A glutamate on a helix of the target, a DUF2007 domain-containing protein from Bacteroidota, marks this site: it lies beside a hydrophobic patch and meets both chains of the starting antibody Fv. Every structure and binding effect described here is computed, not measured.

Target sequence: MTDQSNLVKVFTGTEVTVELLKGKLQEIGITGIVKNEFQSGAVAGFGGGPFSIEYYILESDLKKAEPILSEFSKNN

Starting design: VH: QVQLKESGPGLVAPSQSLSITCTVSGFSSDFYLDNWIRQPPGKGLEWLGMILVSGRKAYNSALKSRLSITKDNSKSQVFLKMNSLQTDDTARYYCARFEYTLGAPTLKTYWGQGTLVTVSA VL: DIQMTQTTSSLSASLGDRVTISCRASHDTSGLVNWYQQKPDGTLKLLIYYASNLQSGVPSRFSGSGSGTDYSLTISNLEQEDVATYFCQQFSISQTTFGGGTKLEIK

Predicted starting complex, target first:
Amino acid sequence: MTDQSNLVKVFTGTEVTVELLKGKLQEIGITGIVKNEFQSGAVAGFGGGPFSIEYYILESDLKKAEPILSEFSKNN
Amino acid sequence: QVQLKESGPGLVAPSQSLSITCTVSGFSSDFYLDNWIRQPPGKGLEWLGMILVSGRKAYNSALKSRLSITKDNSKSQVFLKMNSLQTDDTARYYCARFEYTLGAPTLKTYWGQGTLVTVSA
Amino acid sequence: DIQMTQTTSSLSASLGDRVTISCRASHDTSGLVNWYQQKPDGTLKLLIYYASNLQSGVPSRFSGSGSGTDYSLTISNLEQEDVATYFCQQFSISQTTFGGGTKLEIK
Repeated sequence: MTDQSNLVKVFTGTEVTVELLKGKLQEIGITGIVKNEFQSGAVAGFGGGPFSIEYYILESDLKKAEPILSEFSKNN
Repeated sequence: QVQLKESGPGLVAPSQSLSITCTVSGFSSDFYLDNWIRQPPGKGLEWLGMILVSGRKAYNSALKSRLSITKDNSKSQVFLKMNSLQTDDTARYYCARFEYTLGAPTLKTYWGQGTLVTVSA
Repeated sequence: DIQMTQTTSSLSASLGDRVTISCRASHDTSGLVNWYQQKPDGTLKLLIYYASNLQSGVPSRFSGSGSGTDYSLTISNLEQEDVATYFCQQFSISQTTFGGGTKLEIK
């Protein structure tokens, strides 16, 4: 049973990067929701266009997800 | 750094199957996908398909019925199989790793040198 | 499927010139377009990712621009080492398409 009222956003990116994160989280039993928040505007590295795909997971899964979220946020 | 090397049969008869192995060495992040791309002599690049680190796949829709991409993570290998070869499948076949990061939206690509496959009667 | 068209298949220019290579998508790609250089020996290298971001290690005389369906790669101050074929590429999770390539030569 899943309580959808406690969803939190853990990542915003492209379709590919969201899919990569989703796959890693699913390997440890965490499922979530993809939201396609499209924004037009100037490119500022992270903004605009298709870079507005969001991934949400249950708040109760945050602690379990933290190692993956931390590694995924590192720039190598 | 990441290095890729393709190993394939060289010469194949028409109607036979092609098997190519891409061997990956060096350190790579866990956030990547691997592509198969071919280039017929004197022509442009044609994407064949890809496999994400998670195992999810996608294929060129025109070639999908003839293609299979698999991997063996324990050997750091990615495999391409293509059935029912014809002479117009003659090409240099490349594997390429696309690595992604979260911080700045960056992309790094690593390409093998490619292996020539000639399909000749 | 999205098709990528580079209408100019061959381009000849002089050292020091500014050249622009065009790429048109059949549908809006939302800026998910990369540019690649293929040297005469076959070596492939990413130049520009996500339409306008210059890859690390690529000279600043390369730049990319465009949105929607129209994209371009610009090389300012052309040098001999820029002799190559240039490919645009759109990508998504479900499919990827290259343009036909534009061969650049120095006259």

Numbering runs sequentially along each chain, not by an antibody scheme. Binder residues are labelled heavy or light; all others belong to the target.

## Mutant 1

Heavy tyrosine 32 to glycine and heavy glycine 103 to histidine replace residues that graze Leu20 and Ser73, respectively. With both, the binder likely ranks below the starting design. No reliable pose emerges, so the cause remains open.

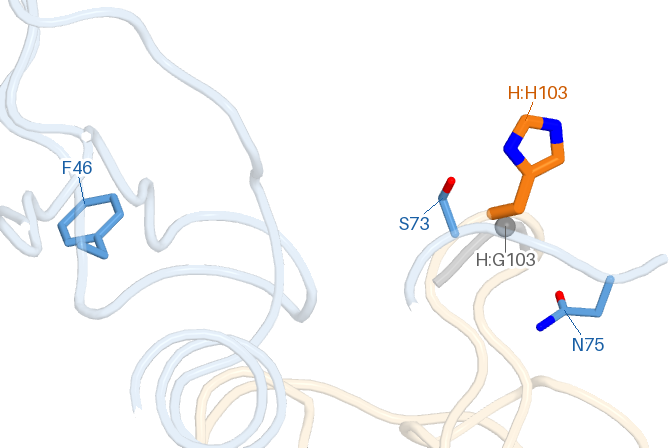
Heavy glycine 103 to histidine near Phe46, Ser73 and Asn75, with the old residue gray, the new orange and the target blue. Each close-up shows one of several predicted models, with close polar atoms joined by dashes; the text follows the consensus of the predictions, so the two can differ.

## Mutant 2

Heavy alanine 104 to aspartate alters a CDR-H3 residue that brushes Asn75. Applied to the starting design, it is predicted to be binding-neutral and is not kept. The aspartate finds no steady partner, while heavy Leu102 gains contact with Glu71 and loses its backbone hydrogen bond to Phe72, shifts that may cancel.

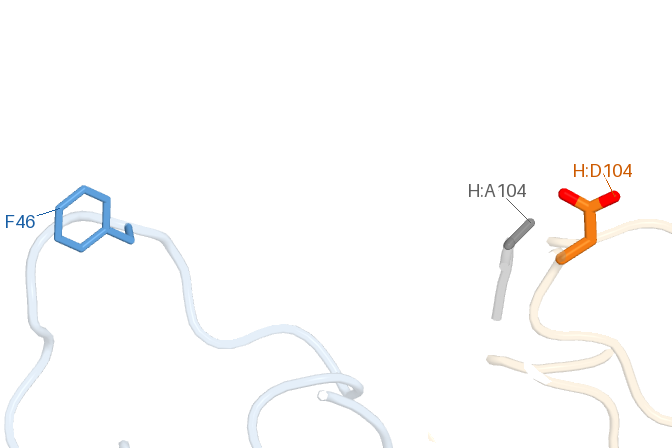
Heavy alanine 104 to aspartate, with Phe46.

## Mutant 3

Heavy leucine 52 to histidine accompanies light tyrosine 50 to phenylalanine. The leucine rests against Glu19 and Leu20, the tyrosine against Phe51. Next to the starting design, this mutant is predicted to bind worse. Its placement is uncertain; either the polar histidine or the missing hydroxyl could be responsible.

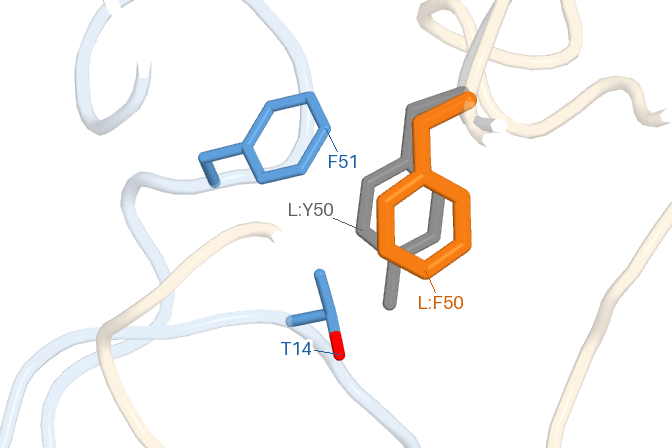
Light tyrosine 50 to phenylalanine, overlaid on the earlier pose beside Thr14 and Phe51.

## Mutant 4

Heavy arginine 56 to phenylalanine comes with light isoleucine 93 to arginine. Heavy Arg56 forms a salt bridge with Glu19, and light Ile93 contacts Glu15, Val16 and Glu19. In short: likely worse binding. The geometry is unresolved, but phenylalanine cannot preserve the salt bridge, and the new arginine apparently does not compensate.

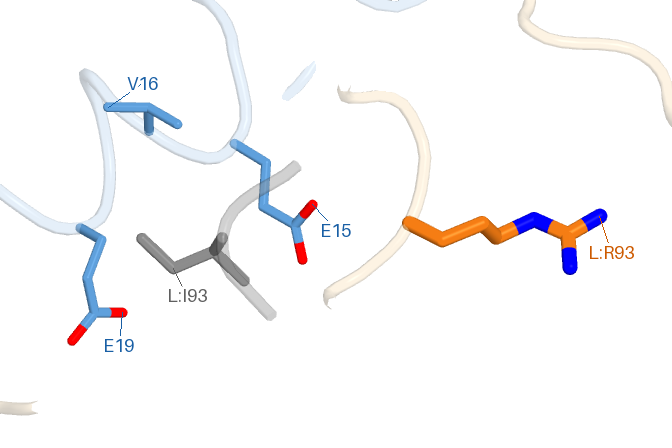
Light isoleucine 93 to arginine, overlaid on the earlier pose beside Glu15, Val16 and Glu19.

## Mutant 5

Light leucine 32 to valine shortens a residue lying against Thr14 and Pro50, and light isoleucine 93 to valine trims one against Glu15, Val16 and Glu19. With both, the binder likely ranks above the starting design, and the pair is carried forward. The valines retain these contacts except Thr14, and heavy Leu102 loses its backbone hydrogen bond to Phe72. The contacts do not explain the gain.

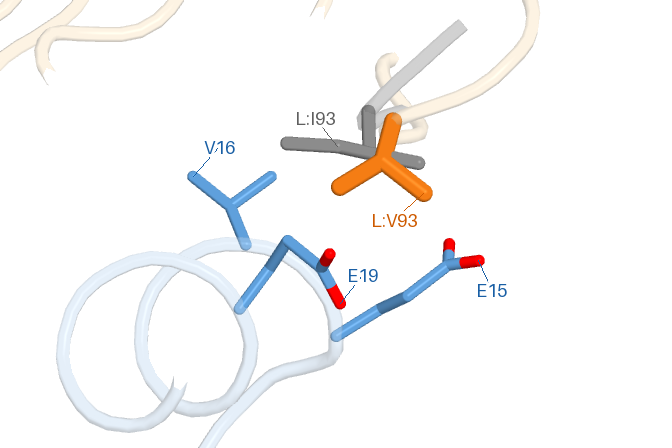
Light isoleucine 93 to valine, with Glu15, Val16 and Glu19.

## Mutant 6

Heavy leucine 33 to lysine changes a CDR-H1 residue in marginal contact with Val16. Applied to the best design so far, it is predicted to disfavor binding strongly. No dependable pose results; a charge may be poorly tolerated beside this nonpolar surface.

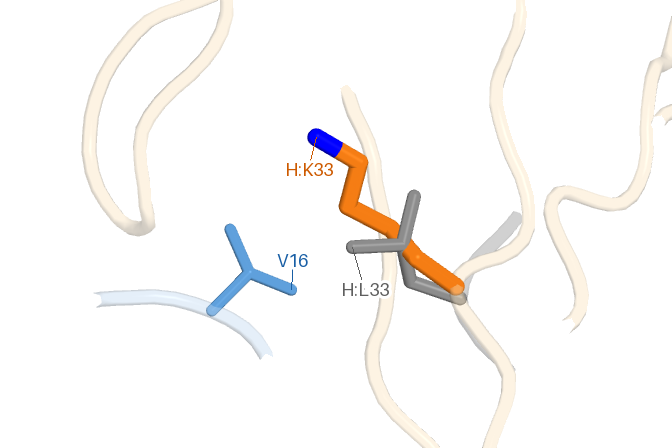
Heavy leucine 33 to lysine, with Val16.

## Mutant 7

Heavy glycine 103 to glutamine joins light serine 92 to isoleucine. The glycine skims Phe11, Phe72 and Asn76, the serine Glu15 and Val16. Next to the best design so far, this mutant is predicted to bind far worse. It cannot be placed reliably, and added bulk at either position may be the cause.

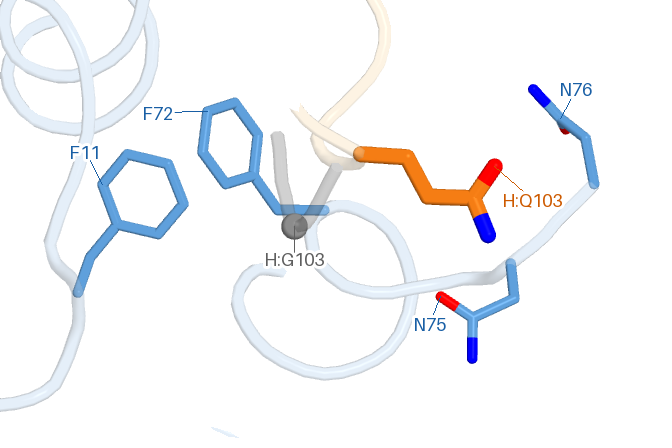
Heavy glycine 103 to glutamine, with Phe11, Phe72, Asn75 and Asn76.

## Mutant 8

Heavy threonine 101 to serine alters a contact with Asn75, and light serine 92 to histidine a faint one with Glu15 and Val16. The short version: likely no change in binding, and neither is kept. Light His92 hydrogen-bonds to Glu15 while heavy Ser101 only grazes Asn75 and Asn76, possibly an even trade.

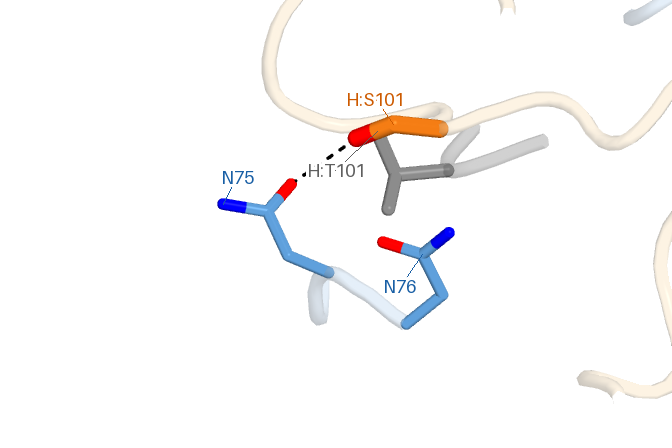
Heavy threonine 101 to serine, with Asn75 and Asn76.

## Mutant 9

Heavy leucine 52 to aspartate replaces the CDR-H2 side chain covering Glu19 and Leu20. With it, the binder likely ranks far below the best design so far. The pose is uncertain, but aspartate plausibly sacrifices hydrophobic packing and repels Glu19.

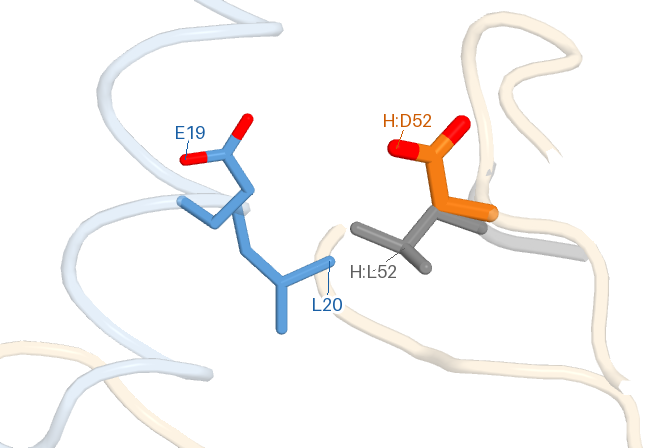
Heavy leucine 52 to aspartate, overlaid on the earlier pose beside Glu19 and Leu20.

## Mutant 10

Heavy aspartate 30 to tyrosine removes a charge that pairs with Lys24 but lies near Glu71. Applied to the best design so far, it is computed to be binding-neutral and is set aside. Tyrosine still leans on Lys24; losing both an attraction and a repulsion may balance out.

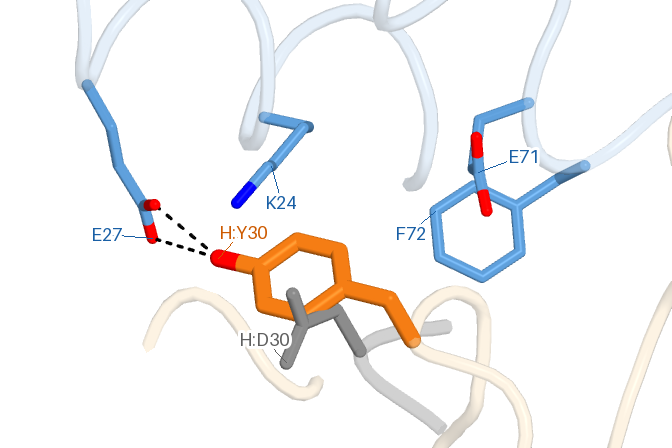
Heavy aspartate 30 to tyrosine, with Lys24, Glu27, Glu71 and Phe72.

## Mutant 11

Heavy phenylalanine 31 to leucine is paired with light phenylalanine 91 to tryptophan. The first ring contacts Leu20, Lys24 and Glu71, the second Val16. Next to the best design so far, the mutant is expected to bind worse. Without a trustworthy pose, lost packing at one site cannot be separated from crowding at the other.

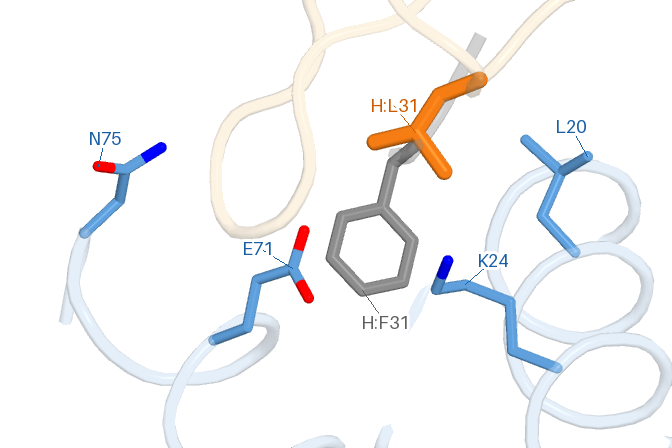
Heavy phenylalanine 31 to leucine, with Leu20, Lys24, Glu71 and Asn75.

## Mutant 12

Heavy leucine 33 to arginine changes the residue that just reaches Val16. In brief: likely worse binding. No clear pose emerges. Together with lysine, the result suggests that long, positive side chains disturb this position's nonpolar surroundings or the loop's shape.

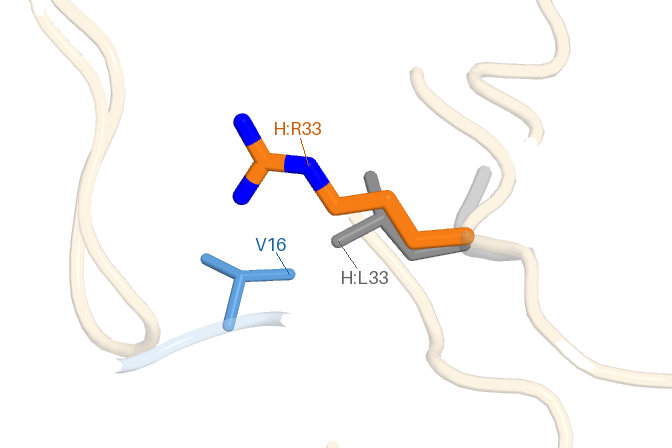
Heavy leucine 33 to arginine, with Val16.

## Mutant 13

Light serine 30 to arginine lengthens a CDR-L1 residue that brushes Gly49 and Pro50. With it, the binder likely ranks above the best design so far, and it is retained. Arginine makes only glancing contacts with Glu37, Gly48, Gly49, Pro50 and Ser52, so attraction to nearby acidic residues may matter more than packing.

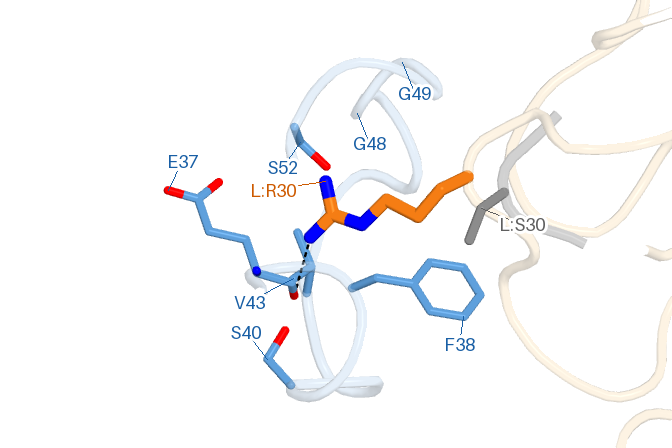
Light serine 30 to arginine, with Glu37, Gly48, Gly49 and Ser52.

## Mutant 14

Heavy valine 53 to tryptophan enlarges a residue grazing Leu20, while light arginine 30 to leucine replaces the one skimming Glu37 and the loop around Gly49. Applied to the best design so far, the pair is predicted to disfavor binding strongly. The complex is poorly defined; tryptophan's bulk, the lost charge or both could contribute.

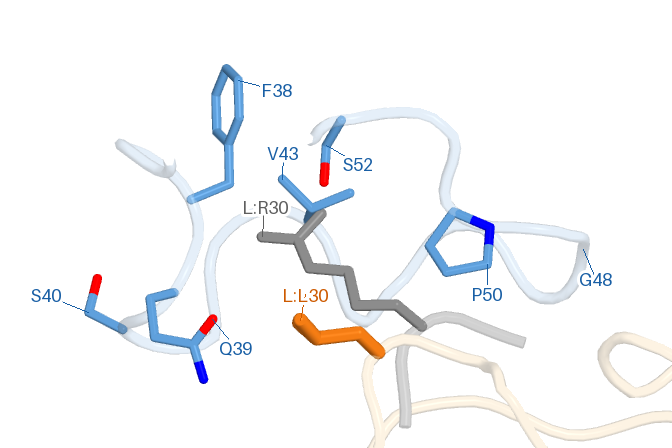
Light arginine 30 to leucine, with Phe38, Gly48, Pro50 and Ser52.

## Mutant 15

Heavy threonine 101 to aspartate changes a residue now only lightly touching Asn76. Next to the best design so far, this mutant is predicted to bind better, and it takes over. Aspartate sits against Asn75 and hydrogen-bonds to it, suggesting that a carboxylate engages this polar edge better than threonine or serine.

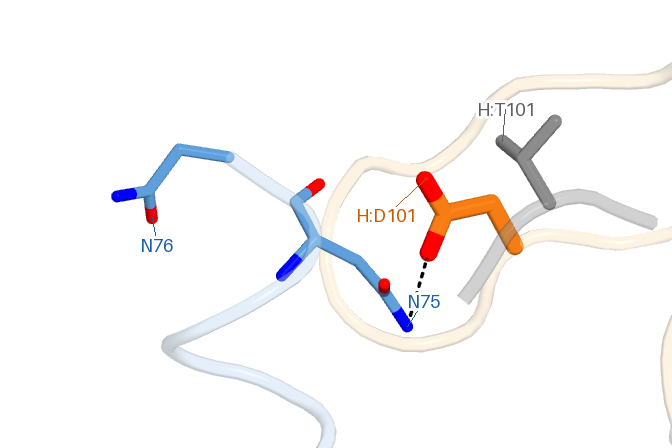
Heavy threonine 101 to aspartate, with Asn75 and Asn76.

## Mutant 16

Heavy tyrosine 100 to phenylalanine takes the hydroxyl from a ring lying across Val16, Thr17 and Leu20. The short version: likely no change in binding, so tyrosine stays. Phenylalanine keeps those contacts, and light Val32 picks up Thr14. The ring appears to matter more than its hydroxyl.

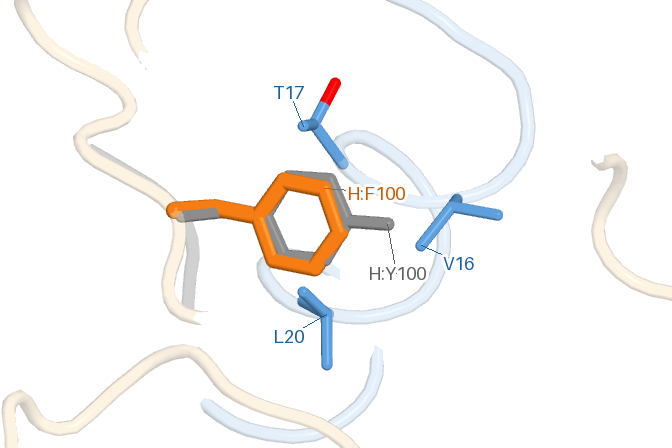
Heavy tyrosine 100 to phenylalanine, with Val16, Thr17 and Leu20.

## Mutant 17

Heavy lysine 57 to threonine alters a CDR-H2 residue with no persistent target contact. With it, the binder likely ranks alongside the best design so far, and lysine stays. Threonine also finds no partner, which probably explains the indifference.

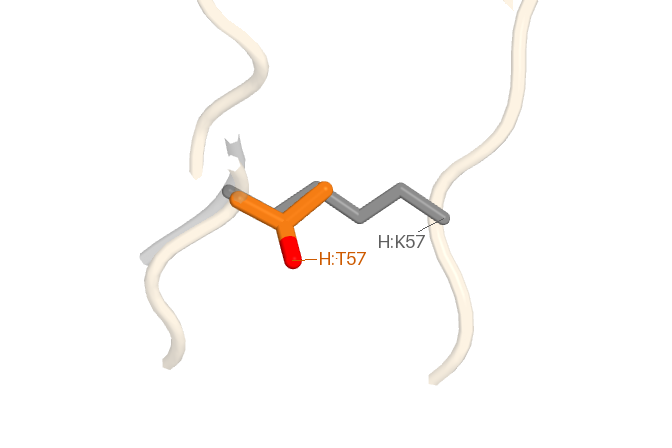
Heavy lysine 57 to threonine, with no target residue near enough to draw.

## Mutant 18

Heavy serine 54 to valine accompanies heavy proline 105 to glutamine. The serine grazes Gly23, and the proline rests on Phe51. Applied to the best design so far, the pair is predicted to favor binding and is kept. Valine packs against Gly23 and Lys24, while glutamine contacts Phe11 and Phe51 and hydrogen-bonds to the Thr12 backbone. Together these gains seem to outweigh heavy Asp30 losing its packing and salt bridge with Lys24.

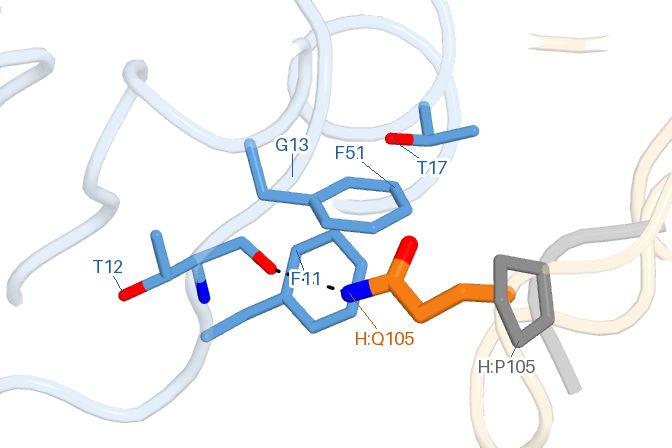
Heavy proline 105 to glutamine, with Phe11, Thr12 and Phe51.

## The final design

Mutant 18 is the best overall and is predicted to bind far better than the start, with a confidently modelled interface. It carries heavy Val54, Asp101 and Gln105, and light Arg30, Val32 and Val93.

Final sequence: VH: QVQLKESGPGLVAPSQSLSITCTVSGFSSDFYLDNWIRQPPGKGLEWLGMILVVGRKAYNSALKSRLSITKDNSKSQVFLKMNSLQTDDTARYYCARFEYDLGAQTLKTYWGQGTLVTVSA VL: DIQMTQTTSSLSASLGDRVTISCRASHDTRGVVNWYQQKPDGTLKLLIYYASNLQSGVPSRFSGSGSGTDYSLTISNLEQEDVATYFCQQFSVSQTTFGGGTKLEIK

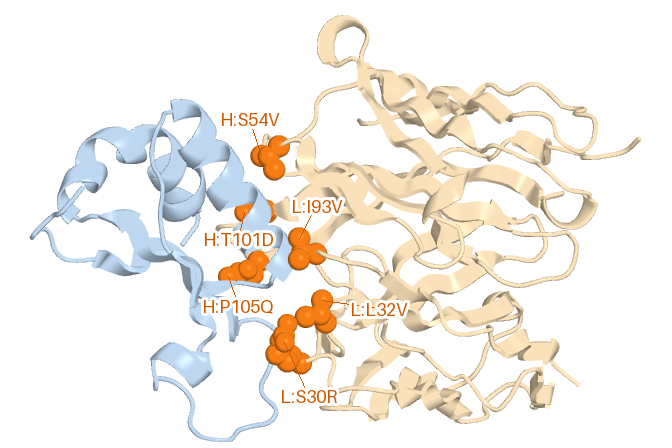
The final complex, with the target pale blue, the binder pale orange and side chains that differ from the start as orange spheres.

The predictions favor a hydrophobic and aromatic cover over Val16 and Leu20, supplied by heavy Phe31, heavy Leu52, light Phe91 and either tyrosine or phenylalanine at heavy 100. Heavy Val54 extends it to Gly23 and Lys24. On the flanks, heavy Leu102 meets Phe11 and Phe72, light Tyr50 meets Pro50 and Phe51, and compact valines suit light 32 and 93 as a pair.

Around this core they favor matched polar groups: heavy Arg56 pairs with Glu19, light Arg30 pairs with Glu15 in the final model, and heavy Gln105 reaches the Thr12 backbone. Aspartate is preferred at heavy 101, although its bond to Asn75 does not persist in the final model.

The predictions argue against positive charge at heavy 33 and negative charge at heavy 52. Less certainly, since these mutations come only in pairs, they disfavor enlarging heavy Gly103 or Val53 and giving up heavy Phe31 or Arg56.